Researcher: The target is the Holliday junction DNA helicase RuvA C-terminal domain-containing protein from a Myxococcales bacterium.

Target sequence: MVAHLAEIDRREVYERDGAQCCFVSESGVRCTAKAFLQYDHIEATGIGGGDGASNGRIFCASHNLNAAKKTFGRKHVEEKMRLRQRRRSDTEDAEAREKQDKLLLALTSQGFKKGEAKKATEKLAREARTLSLQELLRRALALLVPR

Starting minibinder: NLTPRERQRRGFRLMIEVVLEESRDELPADSPDRRRLEAILADEAQLSALFERGRPGYRRALLDPSVSLADFFAQAAQ

Modelled complex:
Amino acid sequence: MVAHLAEIDRREVYERDGAQCCFVSESGVRCTAKAFLQYDHIEATGIGGGDGASNGRIFCASHNLNAAKKTFGRKHVEEKMRLRQRRRSDTEDAEAREKQDKLLLALTSQGFKKGEAKKATEKLAREARTLSLQELLRRALALLVPR
Amino acid sequence: NLTPRERQRRGFRLMIEVVLEESRDELPADSPDRRRLEAILADEAQLSALFERGRPGYRRALLDPSVSLADFFAQAAQ
């Protein structure tokens, strides 16, 4: 009952609103976004809103995010966004760590002492996210080769 | 402990290896320059000779990021 009926109501809301974000600014200007549209309730069902089309609206991604912040609280939405950002950052950190591990292994395989090689790779940790292994090695050798 | 010269030679070898791995567009598998550098890496006498020949310019090339190390090594190996 719930999922099937909600699907019908969403199509009715979609057609009613002209397949366009229905947010209206304080100055009375309707948003013109027609992509990435999201259905939700005007009044949350948790506070008495119904499931019918009269309690439905379509927002673009930006205005739906603002409505979600209002409904679920800013901290909840920011926490979800923080977790998504962390996943991307973890991937970039893993790639940088792989470059640093390769750099350290390459230096020690050539007879550089592990302590000095590790110090050099740690000095370049920030650059490992953006520089190629060749550029990292260029900088590491500049640190190690003079003495 | 490695002497300063020995550090330079070992860094020189390692840089050639990384350049060959990462500069496949500049040094394709079928290029004479790539094959020459690969042969040099396989022969310690040839590597030592290349190092001594390239040593005066290598430090400057290493410190200048605008210098193509692929070009530097290819020219030194000629």

Modeller: All structures and binding outcomes here are computed, not measured.

Researcher: What do E22->L and Y58->W do to the binder?

Modeller: Predicted binding is greatly reduced. E22, in helix 1, hydrogen-bonds to the backbone of target L133 and Q134, which a leucine side chain cannot do. Y58, in helix 3, only grazes target L141. The mutant has no reliable placement, and neither mutation can be blamed alone.

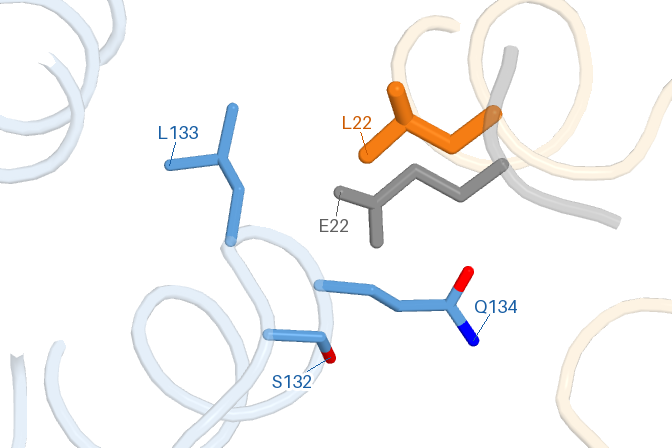
E22->L near target S132, L133 and Q134, with the old side chain gray, the new one orange and target residues blue. The close-ups each come from a single predicted structure, whose polar contacts are dashed; some don't hold up in repeat predictions, and the text doesn't count them.

Researcher: What about L14->F?

Modeller: It scores below the starting design. L14, in helix 1, nestles against target A106, L107, Q110 and L137. Phenylalanine instead meets K102, A106 and L133, and the binder shifts, gaining some contacts but losing those with target G111, F112 and K113. The ring may be too bulky for the original fit.

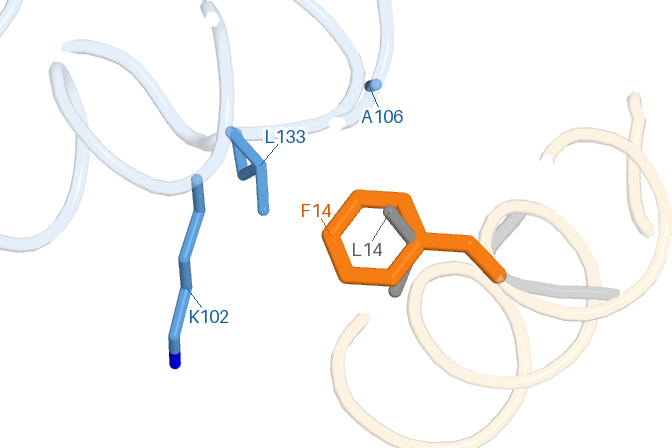
L14->F with target K102, A106 and L133, the old binder overlaid on the new pose.

Researcher: And E22->R with L62->M?

Modeller: The pair is predicted to diminish binding sharply, leaving no dependable pose. Arginine reverses the charge facing the target backbone at L133 and Q134, while methionine replaces a helix 3 leucine lying against target R138 and L141. Both mutants lacking E22 fare badly, though each carries a second change.

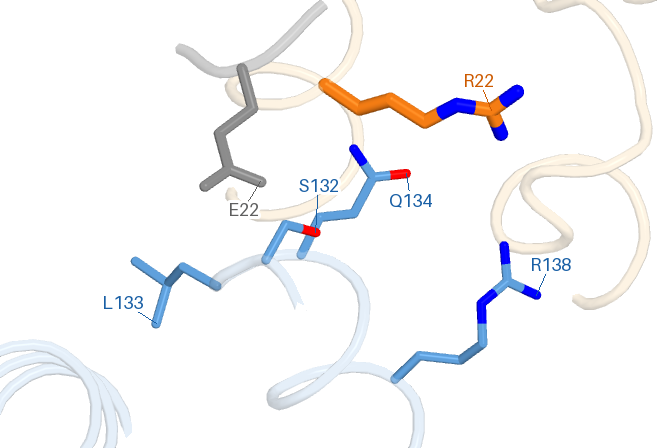
E22->R overlaid on the earlier pose, with target S132, L133, Q134 and R138.

Researcher: How do Q8->E and S23->N fare?

Modeller: Predicted binding is improved, making this the working design. Position 8, in helix 1, rests against target V145 either way. In the loop after that helix, serine only brushes target Q134, whereas the longer asparagine hydrogen-bonds to it. That bond may outweigh the contacts lost at target L133 and R138, but the mutations' effects are not separated.

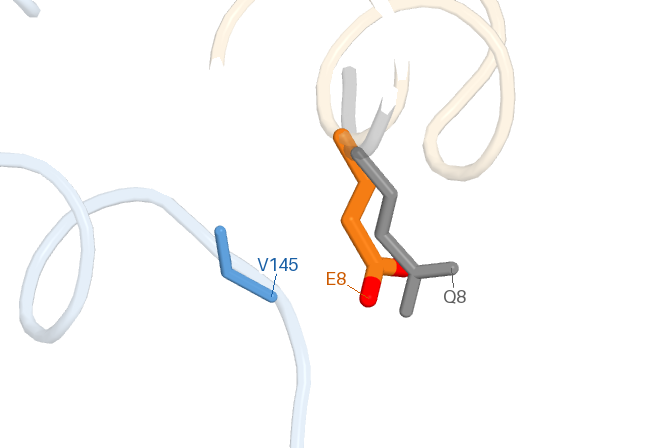
Q8->E beside target V145.

Researcher: What happens with R7->N?

Modeller: It scores below the working design. R7, in helix 1, leans on target F112 and forms a salt bridge with E116. Short, neutral asparagine keeps the F112 contact but loses the bridge, the likely cost.

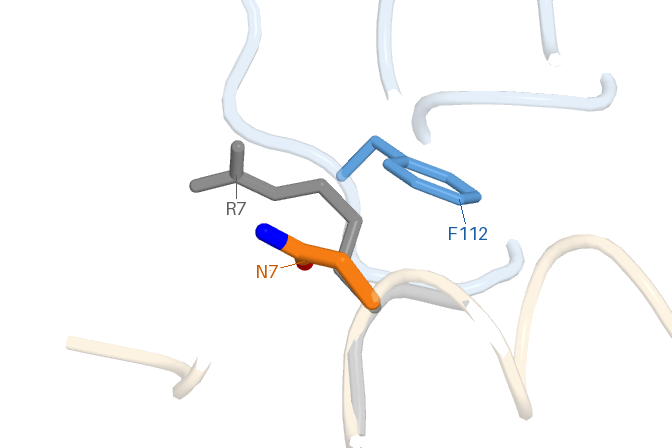
R7->N with target F112, the old binder overlaid on the new pose.

Researcher: And L14->W with P65->K?

Modeller: Predicted binding falls steeply, and the mutant finds no convincing pose. Tryptophan may crowd the target helix around A106, as phenylalanine seemed to. Loop residue P65 has only glancing contact with target E135 and R138, but replacing a rigid proline could matter too.

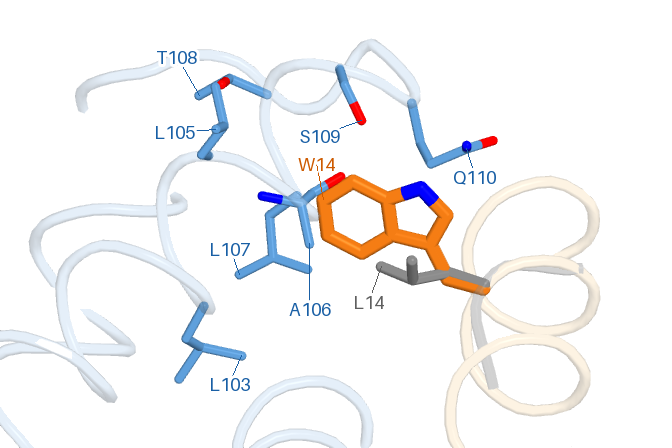
L14->W overlaid on the earlier pose, with target L103 and L105 through Q110.

Researcher: What does P4->V do?

Modeller: Predicted binding is essentially unchanged, and P4 stays. At the start of helix 1, proline skims target P146, and valine skims V145 and R147. Neither engages the target much.

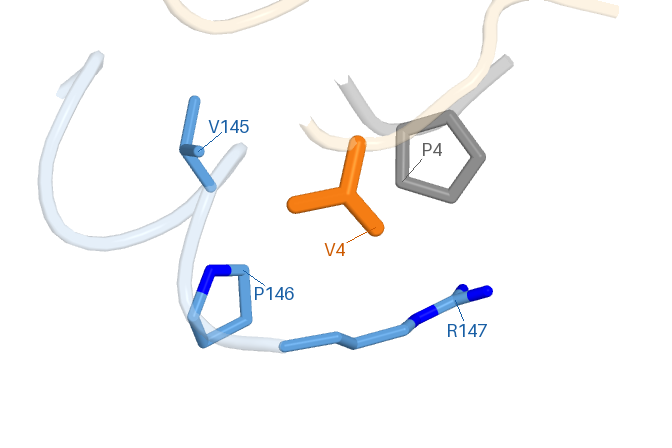
P4->V near target V145, P146 and R147.

Researcher: How about G11->A with R13->Y, both in helix 1?

Modeller: They score far below the working design. G11 sits just within reach of target F112 and L141. Alanine's added methyl presses against L141, while binder M15 loses that contact, hinting at crowding. Tyrosine also gives up R13's faint contact with target Q110, so the cause is uncertain.

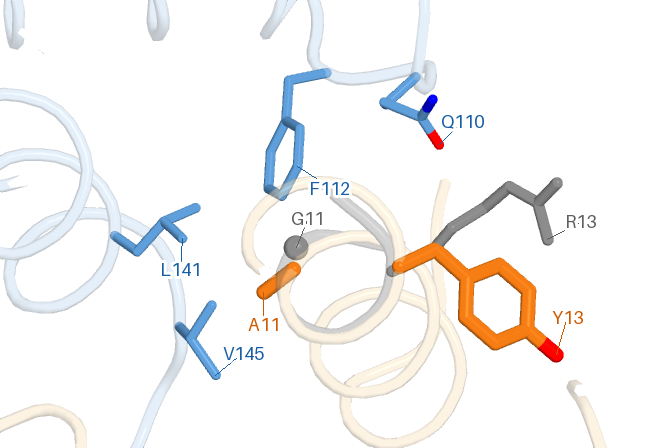
G11->A and R13->Y with target Q110, F112, L141 and V145.

Researcher: And L14->F with Y58->V?

Modeller: Together they are predicted to diminish binding greatly. Phenylalanine again moves to target K102, A106 and L133, and the shifted binder loses R7's salt bridge and its contacts with target G111 and V145. Position 58 merely trades a light touch on target L141 for one on Q110.

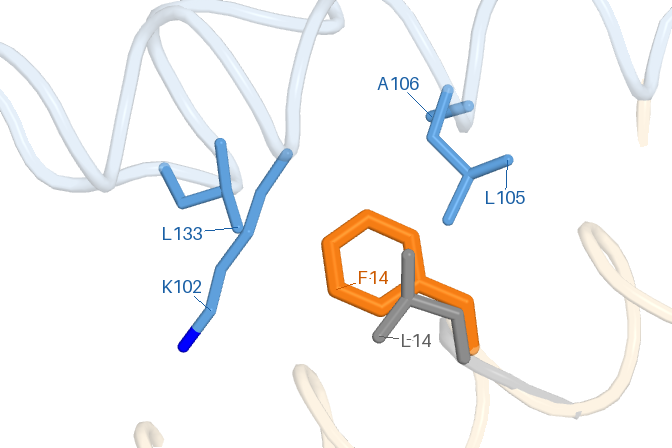
L14->F with target K102, L105, A106 and L133, the old binder overlaid on the new pose.

Researcher: What comes of L14->A with L50->F?

Modeller: This mutant scores above the working design and replaces it. Alanine retains only target Q110 among leucine's partners. Binder R13 now rests against Q110 and E17 hydrogen-bonds to it, although contacts with target G111, L141 and R138 are lost. Position 50, in helix 3, has no lasting target contact before or after, so any effect there is presumably indirect.

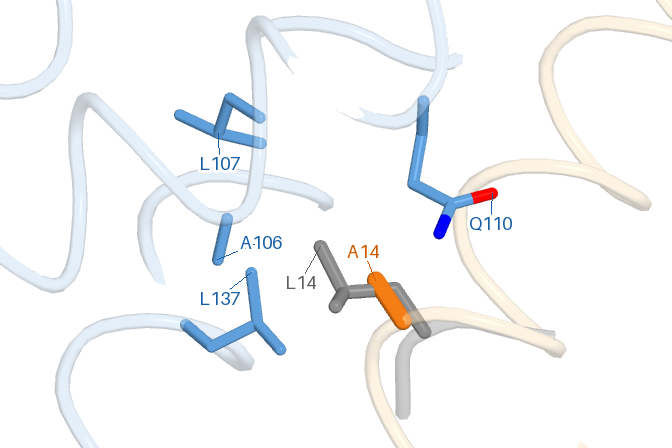
L14->A with target A106, L107, Q110 and L137.

Researcher: What about L2->M?

Modeller: It is predicted to boost binding and joins the working design. In the binder's opening loop, leucine hardly reaches target G111. The longer, flexible methionine lies against both G111 and F112. That added nonpolar contact probably outweighs binder R10's lost hydrogen bond to the target Q110 backbone.

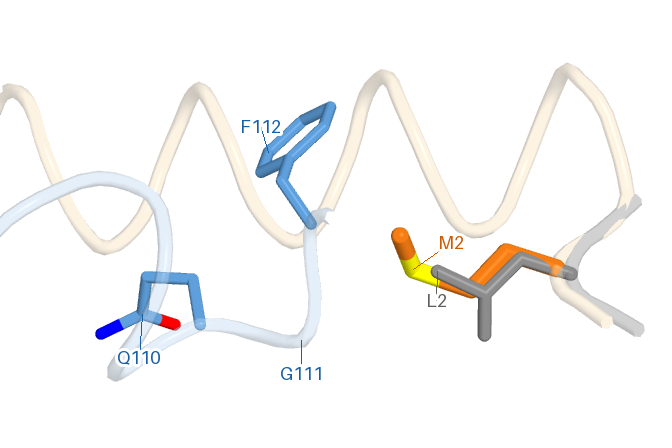
L2->M with target Q110, G111 and F112.

Researcher: And R7->K with P65->F?

Modeller: Predicted binding is heavily reduced. Lysine keeps the positive charge and the contact with target F112, but loses the E116 salt bridge and arginine's hydrogen bond to the L144 backbone. Charge alone seems insufficient, though P65->F, which loses a faint contact with target R138, may contribute.

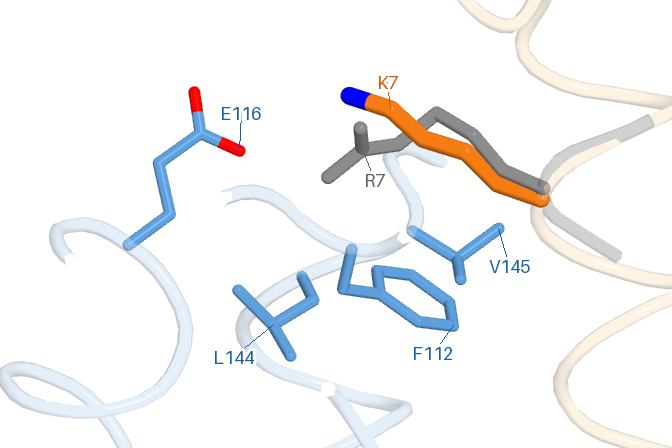
R7->K with target F112, E116, L144 and V145.

Researcher: How does R7->V do?

Modeller: It scores far below the working design. Valine contacts target F112, V145 and P146, but cannot make arginine's polar links to E116 and L144. Binder E22 also loses its hydrogen bonds to the target backbone. Extra nonpolar contact apparently does not compensate.

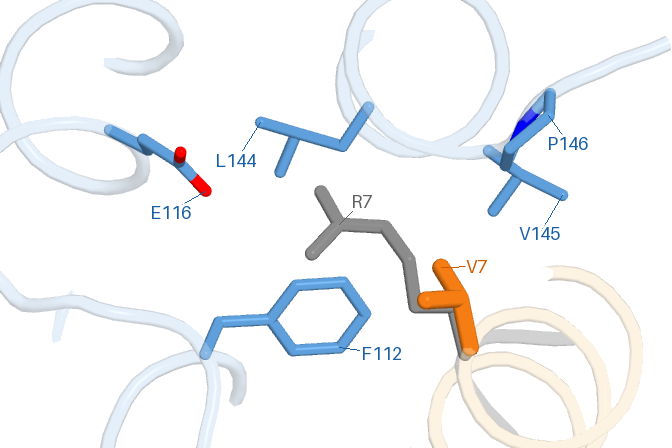
R7->V with target F112, E116, L144, V145 and P146.

Researcher: What about E8->Y with P65->W?

Modeller: These are predicted to diminish binding. Tyrosine keeps the contact with target V145 and adds a hydrogen bond to the P146 backbone, while tryptophan brushes target Q134 instead of R138. Despite gains elsewhere, binder A14 leaves target Q110 and E22 loses its bonds to L133 and Q134, which may explain the decline.

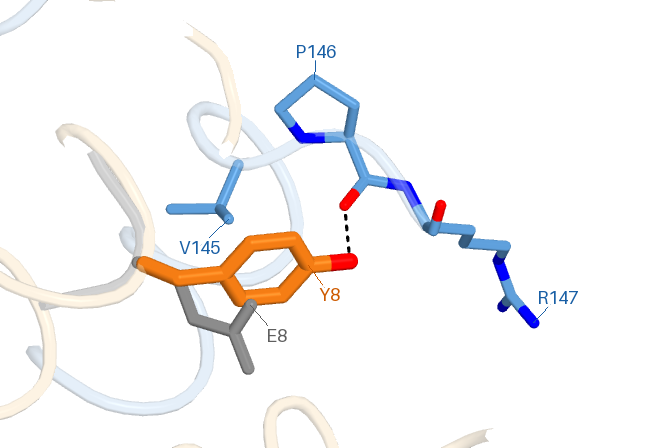
E8->Y with target V145, P146 and R147.

Researcher: And R7->E?

Modeller: Predicted binding drops a long way. Glutamate touches target F112 and V145 but loses the links to E116 and L144. It also puts a negative charge near E116, where repulsion is plausible.

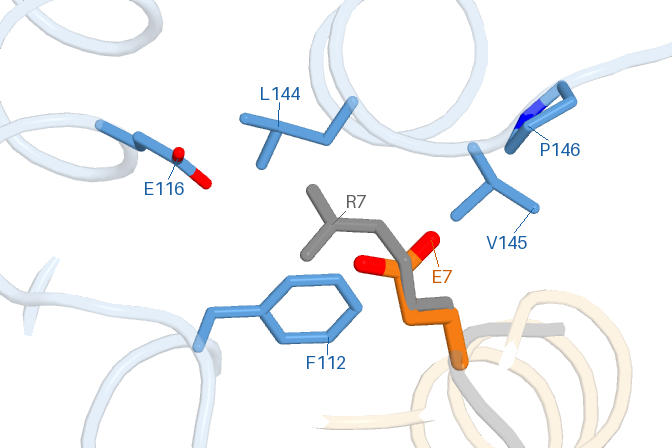
R7->E with target F112, E116, L144, V145 and P146.

Researcher: What do M2->L and E17->A do?

Modeller: The mutant scores below the working design. Leucine loses target F112 and scarcely meets G111, undoing the earlier gain. Alanine in helix 1 removes E17's hydrogen bond to target Q110, though binder R10 and R13 form new ones there. The reversal at position 2 could account for the loss by itself.

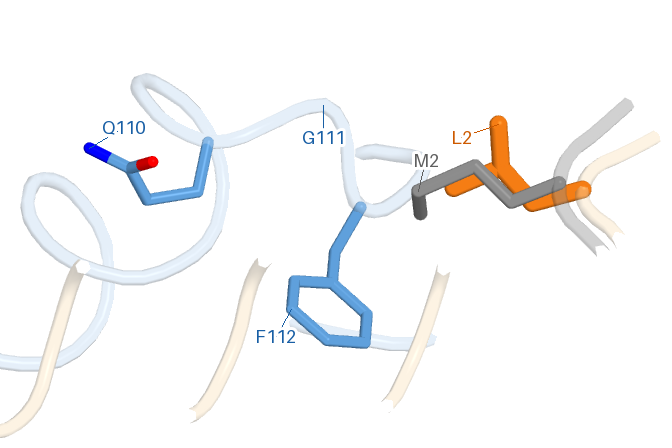
M2->L with target Q110, G111 and F112.

Researcher: And A14->L?

Modeller: Predicted binding stays about level, so A14 remains. Leucine regains target A106, L107 and L137, while binder E17 loses its bond to Q110, perhaps an even trade. This suggests that the earlier gain owed something to L50->F, although position 2 has changed since.

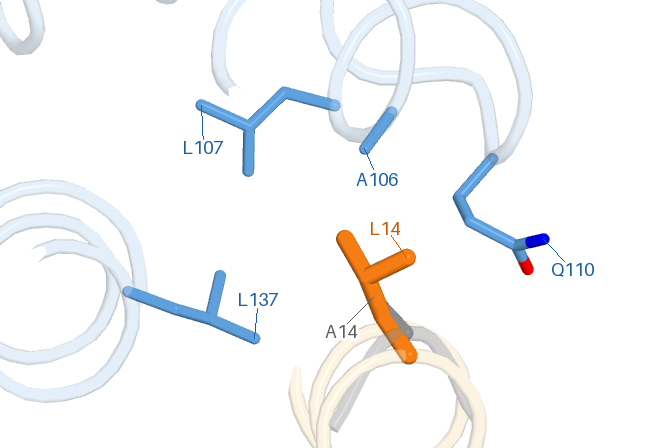
A14->L with target A106, L107, Q110 and L137.

Researcher: Which design is best overall?

Modeller: The one carrying L2->M, Q8->E, L14->A, S23->N and L50->F. It scores far above the start, with a confidently predicted interface.

Final sequence: NMTPRERERRGFRAMIEVVLEENRDELPADSPDRRRLEAILADEAQLSAFFERGRPGYRRALLDPSVSLADFFAQAAQ

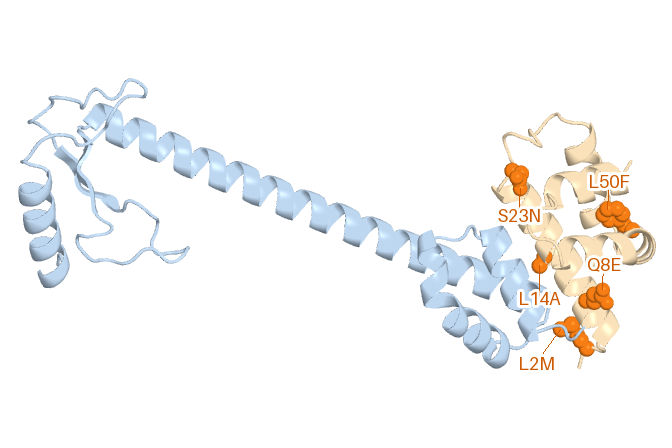
The final complex, with the target pale blue, the binder pale orange and side chains that differ from the start as orange spheres.

Researcher: What does this target want from a binder?

Modeller: The predictions favor an interface carried mainly by helix 1. The clearest preference is arginine at position 7, reaching target F112, E116 and the L144 backbone. Flexible, nonpolar methionine at 2 covers target G111 and F112, and alanine or leucine suits 14, beside target Q110.

Glutamate at 22 and asparagine at 23 supply hydrogen bonds around target L133 and Q134, though their support comes from paired mutations, as does that for E8 and F50. Nonpolar M15, V18 and V19 cover target L133, Q134, L137 and R138, but are never varied.

The predictions argue against replacing R7 or putting an aromatic ring at 14. Less firmly, they disfavor changing E22 or P65, or introducing alanine at 11 together with tyrosine at 13.